# Antibody Fv variants against a Bacillaceae acylphosphatase

The target is an acylphosphatase from Bacillaceae, possibly one domain of a longer protein.

Target sequence: METKRLLVFGNTQGVGFRKYTRKVAYLYNIAGWVQNKPDGSVEIVAQGSSEMMELFIEKVKKGPKKAIVSKVNVLSVNCNKNYKAFKILRK

Starting antibody, heavy (H:) and light (L:) variable domains, each numbered sequentially: VH: EVQLQQSGPELVKPGASVKVSCKASGYSFSNSKIYWVKQNHGESLEWIAYIGVRFDTEFYNQKFQGKATVTLDKSSSTAFMHLNSLTSEDSAVYYCARLPGRKDFWGQGTLVTVSA VL: QAVVTQESALTTSPGETVTLTCRSSTGAIEAATTVNWVQEKPDHLFSGLIGVANRRTPGVPARFSGSLTGDKAVLTITGAQTEDEAIYFCALITYNNAVFGGGTKLTVL

In silico complex, binder last:
């Protein structure tokens, strides 16, 4: 079980990125959340096994059809929280 | 080594129910999904349902809603599929599988025969 | 809803390159969908071949490769061998659904 924070840059807001991320998270048994940031990026906190995290990140780098993902920063985080679902956070 | 061991063959009468088990070993059960698949007469494959162990989430093929129920026992690392109100159309080989992943793993199959 | 179509049968010879296809009836395969390739050998022996991101499963021979373009997923066997005679299924898997193709019976003569 590991927790990672992803920062996704590019043309990533208004293109269905958060819904895409939730679908991929459920596909790979990833818990956490996704939100749009004021600077135009997308922030993800993802929690899952190392195998599933690797697969999840690959799909995040691809993105939905309408998105252009230019960069994904991946940070490992210490997290005591055990997420139970994958949520889209509102602003 | 990952293994999915299914329960043995079932011979039952129309209207009965069966519960097929799928015991996982050799990996962390808590971070996996177990899919159930029907093989019709050794040919086509149909997805029945899956259950996600971590979230206790289940999704069903609408064709099998009301027919199949999937459950877990986390303490024994075992997934179950219950089929109710059996008819001859339910006679098939049923598989459990860990999907998707770096390597997909399949159980050996459970033959269910519904005979009067 | 979606129908996944595969060739029903293909014949090849040892050493030849053969291509198996998998098409979705709904058009382009979206990025949130994973395409998995599975081999069935006699006595219902199912083995995964190609998983997420068209990666070979560990232990699968290098002659197997996968690709995805638009509505088509492709399994390529470069230099087929007699032991590759089997039925090959593709599966399109999303967060709430899975659809198998009808399977391709590959004969190696």
């Amino acid at each position: 079980m590991e927790t990672k924070r992803l920062l996704v840059f590019g043309n990533t807001q208004g293109v269905g990125f958060r819904k895409y991320t939730r679908k991929v998270a459920y596909l790979y048994n990833i818990a956490g959340w996704v939100q749009n940031k004021p600077d135009g990026s997308v922030e993800i906190v993802a929690q899952g096994s190392s195998e599933m995290m690797e697969l999840f990140i690959e799909k995040v780098k691809k993105g939905p059809k309408k998105a252009i993902v230019s960069k994904v920063n991946v940070l490992s985080v210490n997290c005591n929280k055990n997420y139970k679902a994958f949520k889209i956070l509102r602003k | 080594e990952v293994q999915l061991q299914q329960s043995g063959p079932e011979l039952v009468k129309p209207g009965a129910s069966v519960k097929v088990s799928c015991k996982a070993s050799g990996y962390s059960f808590s971070n996996s999904k177990i899919y159930w698949v029907k093989q019709n007469h050794g040919e086509s494959l149909e997805w029945i349902a899956y259950i996600g162990v971590r979230f206790d989430t289940e999704f069903y093929n609408q064709k099998f809603q009301g027919k199949a129920t999937v459950t877990l026992d986390k303490s024994s690392s075992t997934a179950f599929m219950h089929l109710n109100s059996l008819t001859s159309e339910d006679s098939a080989v049923y598989y459990c599988a860990r999907l998707p992943g770096r390597k997909d793993f399949w159980g050996q199959g459970t033959l269910v025969t519904v005979s009067a | 809803q979606a129908v996944v179509t595969q060739e029903s049968a293909l014949t090849t010879s040892p050493g030849e390159t053969v291509t198996l296809t998998c098409r979705s009836s709904t058009g382009a395969i979206e990025a949130a969908t994973t395409v998995n390739w599975v081999q069935e050998k006699p006595d219902h022996l199912f083995s995964g071949l190609i998983g997420v991101a068209n990666r070979r499963t560990p232990g699968v021979p290098a002659r197997f490769s996968g690709s995805l373009t638009g509505d088509k997923a492709v399994l390529t066997i470069t230099g087929a061998q007699t032991e590759d005679e089997a039925i090959y299924f593709c599966a399109l898997i999303t967060y709430n659904n899975a659809v198998f193709g009808g399977g391709t019976k590959l004969t190696v003569l």

Every structure, contact and ranking below is computed; nothing here was measured in a lab.

## 1. L:tyrosine 95 to phenylalanine

The starting design is the first baseline. In it, L:Tyr95 in CDR-L3 lies against target Lys23 and Tyr26. This mutation removes only the hydroxyl and keeps the ring.

Predicted affinity is about the same, so the baseline stays. L:Phe95 touches the same two residues, which suggests that the ring makes this contact and the hydroxyl adds little.

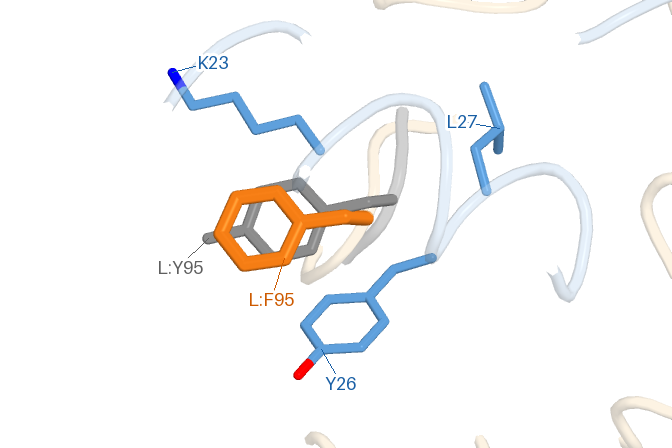
L:tyrosine 95 to phenylalanine near target Lys23, Tyr26 and Leu27, with the old side chain gray, the new one orange and the target's residues blue. Dashes in these pictures mark polar contacts in a single prediction; some don't hold up in repeat predictions, and the text doesn't count them.

## 2. L:alanine 31 to valine, L:tyrosine 95 to glycine

L:Ala31 in CDR-L1 touches target Tyr20 and Lys62, and its backbone hydrogen-bonds to Lys59. The second mutation strips the whole side chain from L:Tyr95, which rests on Lys23 and Tyr26.

Predicted affinity is far lower, and the baseline is kept. The model no longer places this variant reliably, so there are no new contacts to read. Losing the tyrosine ring may hurt, but the two mutations came together and neither can be blamed alone.

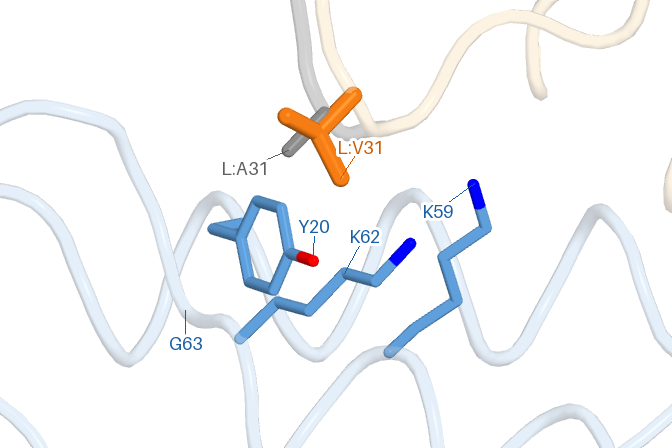
L:alanine 31 to valine, with target Tyr20, Lys59, Lys62 and Gly63.

## 3. L:alanine 31 to threonine

Here L:Ala31 changes alone, gaining a small side chain with a hydroxyl. The alanine's contacts are those with target Tyr20 and Lys62, plus the backbone bond to Lys59.

There is no real change in predicted affinity, and the baseline stands. L:Thr31 keeps the backbone bond and its side chain hydrogen-bonds to the backbone of target Gly63, but the contacts with Tyr20 and Lys62 are gone. Nearby, L:Thr34 gains a hydrogen bond to Tyr28, and H:Arg54 gains one to the backbone of Asn29. The new polar contacts probably just offset the lost packing.

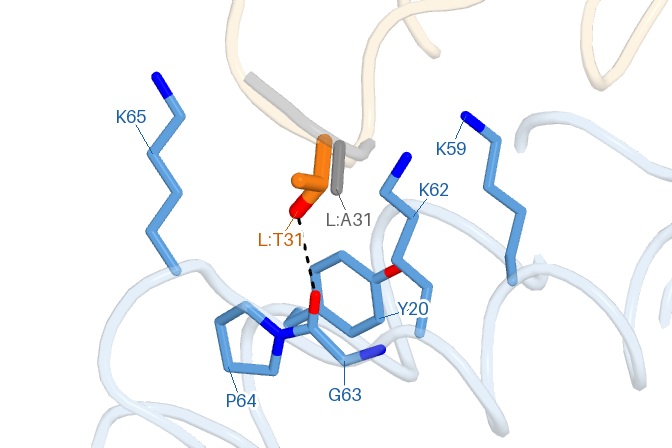
L:alanine 31 to threonine, with target Tyr20, Lys59, Lys62, Gly63, Pro64 and Lys65.

## 4. H:proline 100 to serine, L:threonine 94 to valine

H:Pro100 in CDR-H3 sits against target Leu27. L:Thr94 in CDR-L3 only grazes that same leucine.

This variant has far lower predicted affinity and is dropped. Its pose is not dependable, so its contacts can't be compared. Serine is smaller and more polar than proline, a poorer match for a leucine, which makes it the likelier culprit; the pair leaves that unproven.

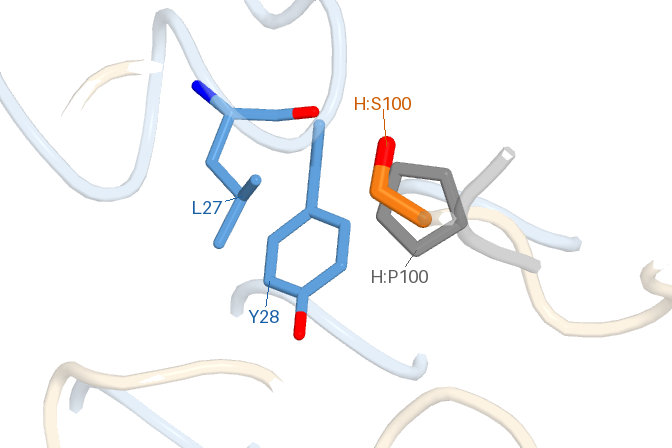
H:proline 100 to serine, the variant laid onto the earlier design's pose, with target Leu27 and Tyr28.

## 5. H:lysine 33 to arginine, L:threonine 33 to valine

The side chain of H:Lys33 in CDR-H1 hydrogen-bonds to the backbone of target Tyr26 and Leu27 and also lies on Leu27. L:Thr33 in CDR-L1 reaches Lys59 through its own backbone.

Predicted affinity hardly moves, and the baseline remains. H:Arg33 keeps its bond to Tyr26 and its contact with Leu27 but loses the bond to Leu27's backbone. L:Val33 keeps its backbone bond, which fits a position whose side chain has little role. L:Thr34 and H:Arg54 gain the same hydrogen bonds as in the previous L:Thr31 variant.

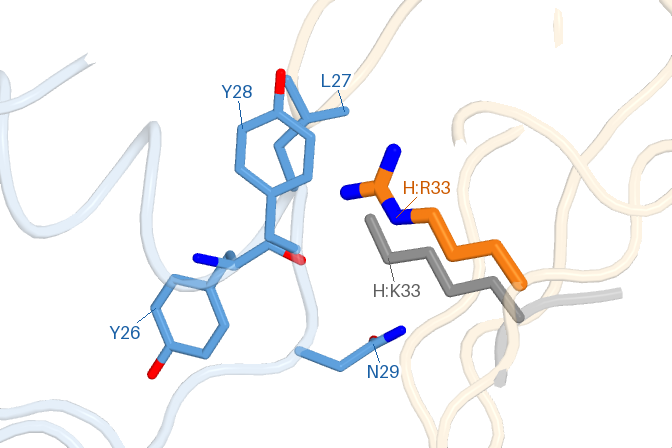
H:lysine 33 to arginine, with target Tyr26, Leu27, Tyr28 and Asn29.

## 6. H:arginine 98 to glutamine, L:alanine 32 to serine

H:Arg98 in CDR-H3 forms a salt bridge with target Glu51. L:Ala32 in CDR-L1 touches Tyr20.

The variant comes out level with the baseline in predicted affinity and is not carried forward. H:Gln98 has no lasting contact, while L:Ser32 still touches Tyr20. H:Arg102 now makes a salt bridge with Glu51 in place of its backbone bond, and H:Arg54 trades its bond to Gln47 and its packing on Asn29 for a bond to Asn29's backbone. A second arginine taking over the charge pairing may be why losing the first costs so little.

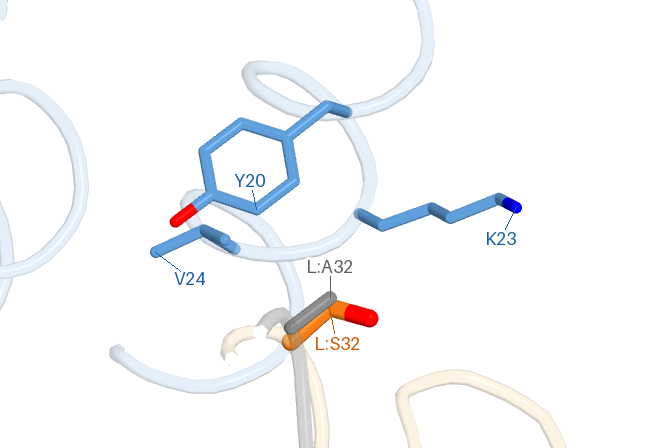
L:alanine 32 to serine, with target Tyr20, Lys23 and Val24.

## 7. L:asparagine 54 to glycine, L:threonine 94 to tyrosine

L:Asn54 in CDR-L2 has no steady contact with the target, and L:Thr94 only skims Leu27.

Predicted affinity is again about equal, so the baseline holds. L:Gly54 makes no contact either, and L:Tyr94, though much larger, still does no more than skim Leu27. H:Arg54 picks up Ala31 while H:Lys33 loses its packing on Leu27. Size alone apparently gains nothing at L:94.

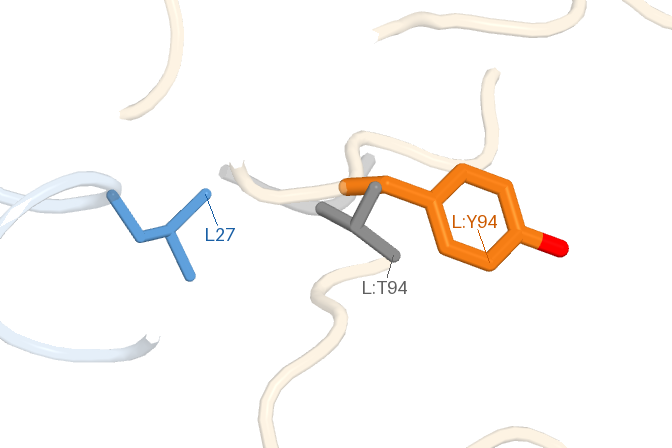
L:threonine 94 to tyrosine, with target Leu27.

## 8. L:threonine 34 to valine, L:tyrosine 95 to valine

L:Thr34 in CDR-L1 touches target Leu27, and L:Tyr95 covers Lys23 and Tyr26.

Predicted affinity is lower, and the baseline stays. L:Val34 still meets Leu27, but L:Val95 makes only slight contact with Lys23, Tyr26 and Leu27, and H:Lys33 loses its bond to Leu27's backbone. Valine is smaller than tyrosine and has no ring, so thinner cover at L:95 is a plausible cause, though not an isolated one.

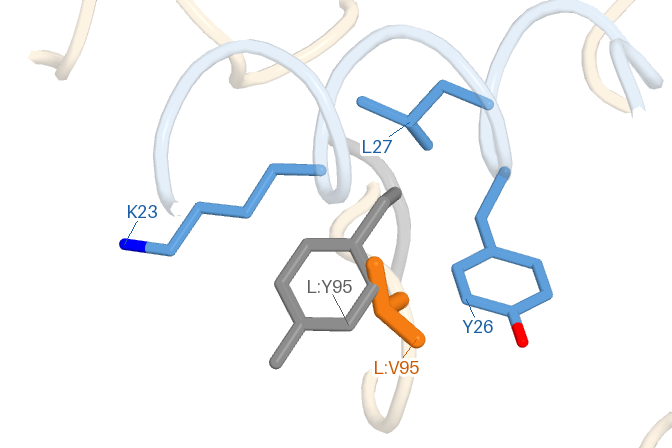
L:tyrosine 95 to valine, with target Lys23, Tyr26 and Leu27.

## 9. H:proline 100 to tryptophan, L:isoleucine 93 to arginine

H:Pro100 rests on target Leu27. L:Ile93 in CDR-L3 has only a marginal contact with the same residue.

The two designs are nearly tied in predicted affinity, and the baseline is retained. H:Trp100 leaves Leu27 for Tyr28, Asn29 and Met52, while L:Arg93 stays marginal. H:Arg54 gains a bond to Asn29's backbone, but the H:Arg98 salt bridge, the L:Thr33 backbone bond and H:Lys33's packing on Leu27 all disappear. The large ring's new contacts probably only pay for those losses.

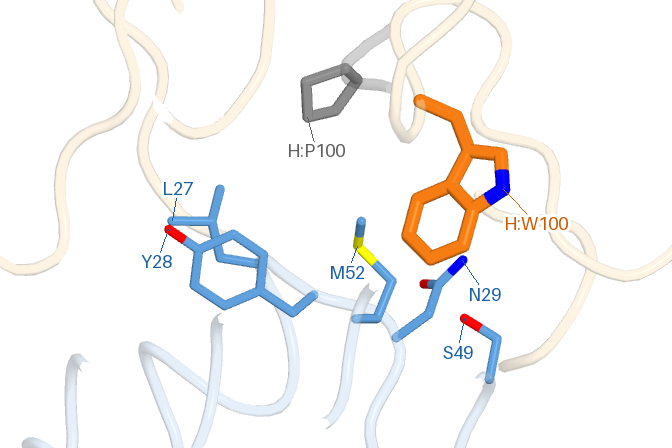
H:proline 100 to tryptophan, the old binder laid onto the new pose, with target Leu27, Tyr28, Asn29, Ser49 and Met52.

## 10. H:arginine 98 to asparagine, L:alanine 31 to histidine

H:Arg98 pairs with target Glu51. L:Ala31 touches Tyr20 and Lys62 and bonds to Lys59 through its backbone.

Predicted affinity is higher, and this variant becomes the new baseline. L:His31 keeps all the alanine's contacts, adds Lys65, and hydrogen-bonds through its side chain to Gly63's backbone. H:Asn98 has no steady contact, and H:Arg54 no longer packs on Asn29. Histidine is both aromatic and polar, so it can pack and hydrogen-bond at once. That likely explains the gain, although the mutations were not tested apart.

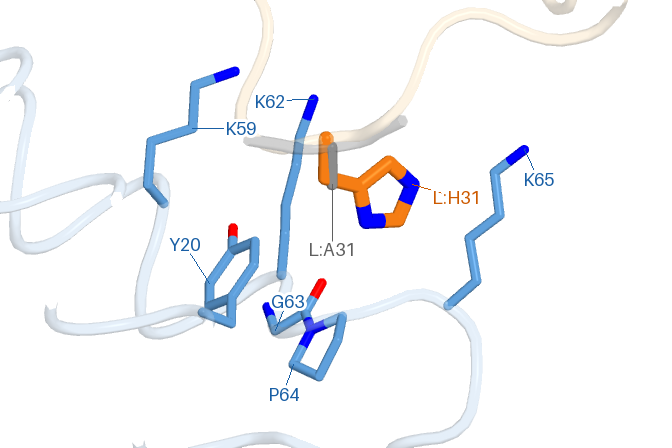
L:alanine 31 to histidine, with target Tyr20, Lys59, Lys62, Gly63, Pro64 and Lys65.

## 11. H:phenylalanine 55 to tyrosine, L:isoleucine 29 to lysine

H:Phe55 in CDR-H2 covers target Asn29, Ile30, Ala31 and Lys84. L:Ile29 in CDR-L1 comes only slightly into contact with Lys65.

Predicted affinity is far lower, so the baseline does not change. The model gives no reliable placement. A new lysine close to target Lys65 would put like charges together, which may contribute, but the added hydroxyl at H:55 can't be ruled out.

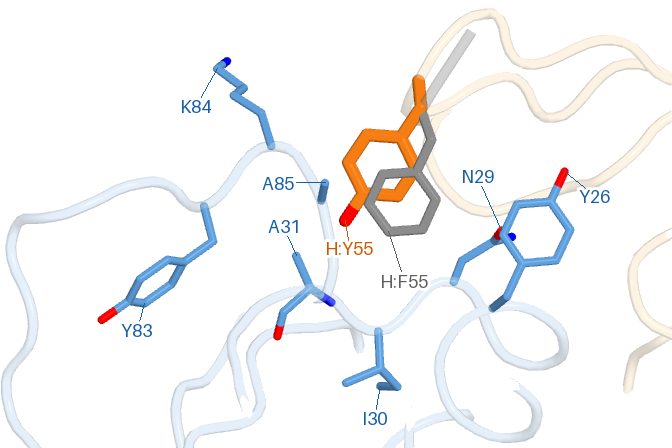
H:phenylalanine 55 to tyrosine, with target Tyr26, Asn29, Ile30, Ala31, Tyr83, Lys84 and Ala85.

## 12. H:asparagine 98 to arginine, L:histidine 31 to aspartate

H:Asn98 has no steady contact with the target. L:His31 packs on target Tyr20, Lys62 and Lys65, and bonds to Lys59 and Gly63.

This variant has far lower predicted affinity, and the baseline is kept. Its pose is unreliable too. Arginine 98 was already present in the starting design, so the aspartate is the likelier problem. Charge doesn't explain it, since an acid near lysines should be attracted; losing the ring might.

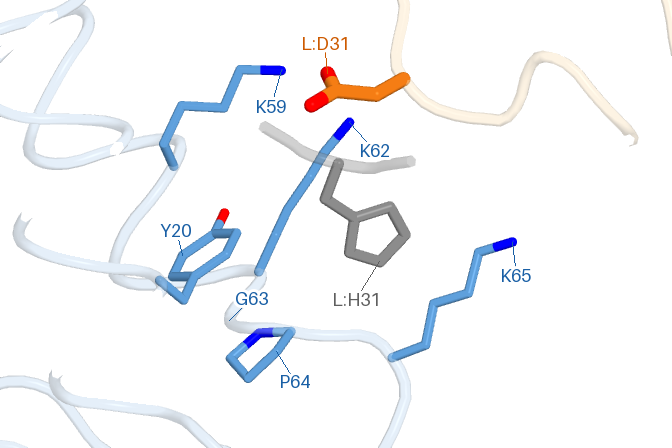
L:histidine 31 to aspartate, the variant laid onto the earlier design's pose, with target Tyr20, Lys59, Lys62, Gly63, Pro64 and Lys65.

## 13. H:serine 32 to leucine, L:isoleucine 93 to leucine

H:Ser32 in CDR-H1 makes faint contact with target Asn29, and L:Ile93 does the same with Leu27.

Predicted affinity is lower, and the baseline remains in place. H:Leu32 has no steady contact and L:Leu93 is still marginal. H:Arg54 regains Asn29 and L:Thr34 bonds to Tyr28, but H:Lys33 loses its bond to Tyr26's backbone. The bulkier leucine may disturb its lysine neighbor, though the contacts don't settle it.

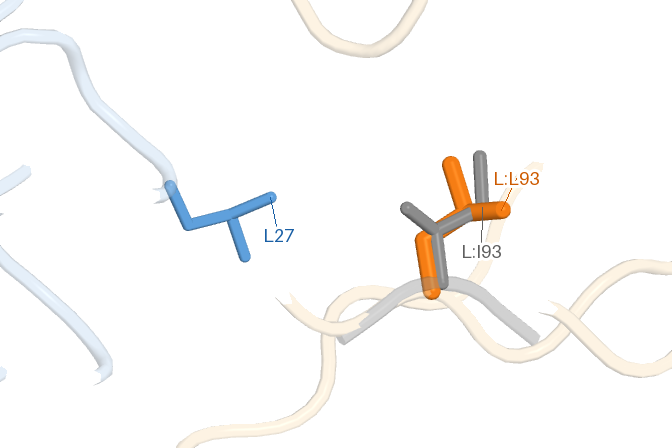
L:isoleucine 93 to leucine, with target Leu27.

## 14. L:threonine 34 to aspartate

In the current baseline, L:Thr34 has only a glancing contact with target Leu27. This single mutation puts a negative charge there.

Predicted affinity is higher, and the variant becomes the baseline. L:Asp34 forms a salt bridge with Lys59, hydrogen-bonds to Tyr28, and packs on Leu27 and Tyr28. Opposite charges meeting is the likely reason, and with nothing else changed, the predicted gain belongs to this mutation.

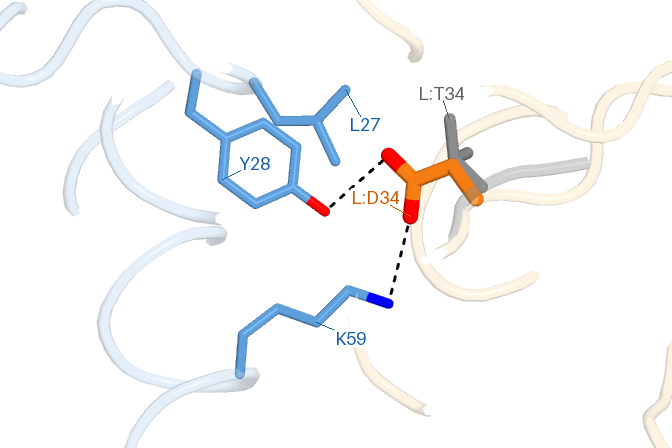
L:threonine 34 to aspartate, with target Leu27, Tyr28 and Lys59.

## 15. L:threonine 94 to aspartate, L:tyrosine 95 to glycine

L:Thr94 barely reaches target Leu27, while L:Tyr95 packs on Lys23 and Tyr26.

Predicted affinity is higher, and this variant is the new baseline. L:Asp94 packs on Lys23 and forms a salt bridge with it, and L:Ala32 now touches Lys23 as well. L:Gly95 keeps only slight contacts. The L:Thr33 backbone bond and L:Asp34's packing on Leu27 are lost. The new charge pair probably outweighs the missing ring, but the two mutations are not separated.

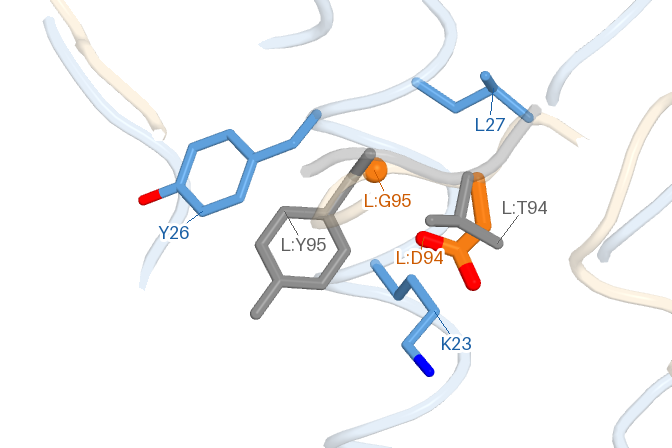
L:threonine 94 to aspartate and L:tyrosine 95 to glycine, with target Lys23, Tyr26 and Leu27.

## The best design

The last variant is the best of the series, with far higher predicted affinity than the starting design. It carries H:Asn98, L:His31, L:Asp34, L:Asp94 and L:Gly95.

Final antibody, heavy and light variable domains: VH: EVQLQQSGPELVKPGASVKVSCKASGYSFSNSKIYWVKQNHGESLEWIAYIGVRFDTEFYNQKFQGKATVTLDKSSSTAFMHLNSLTSEDSAVYYCANLPGRKDFWGQGTLVTVSA VL: QAVVTQESALTTSPGETVTLTCRSSTGAIEHATDVNWVQEKPDHLFSGLIGVANRRTPGVPARFSGSLTGDKAVLTITGAQTEDEAIYFCALIDGNNAVFGGGTKLTVL

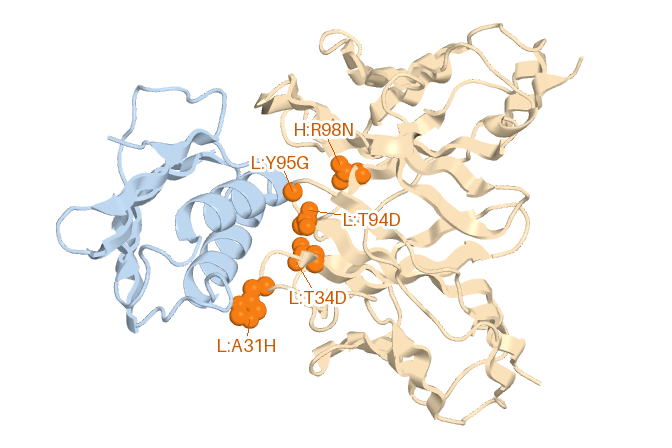
The whole final complex, target pale blue and binder pale orange, with the side chains that differ from the start as orange spheres.

## What this target wants from a binder

The predictions favor acids facing the target's lysines. L:Asp34 opposite Lys59 is the clearest case, because it was tested alone; L:Asp94 opposite Lys23 looks similar but arrived with L:Gly95. Position matters as much as charge: aspartate at L:31, also near lysines, was in a variant that fared far worse. That site seems to prefer histidine, which can both pack and hydrogen-bond, while threonine merely matches alanine.

On the heavy chain, H:Phe55 covers Asn29, Ile30, Ala31 and Lys84, and the one variant that altered it did badly, so an aromatic without a hydroxyl is the cautious choice. H:100 suits proline or tryptophan; serine is suspect. At H:33, a long, basic side chain that can bond to the backbone of Tyr26 works as lysine or arginine. H:Arg102 faces Glu51 and Glu54 in the final model, and H:98 seems able to do without its arginine.

L:95 depends on context. Phenylalanine equals tyrosine, and the smaller replacements came with losses until L:Asp94 was there to hold Lys23. The things to avoid are extra positive charge near Lys65, probably, and bulk at H:32, more tentatively. Changes at L:93 and L:54 offer little, as neither position gained a firm contact.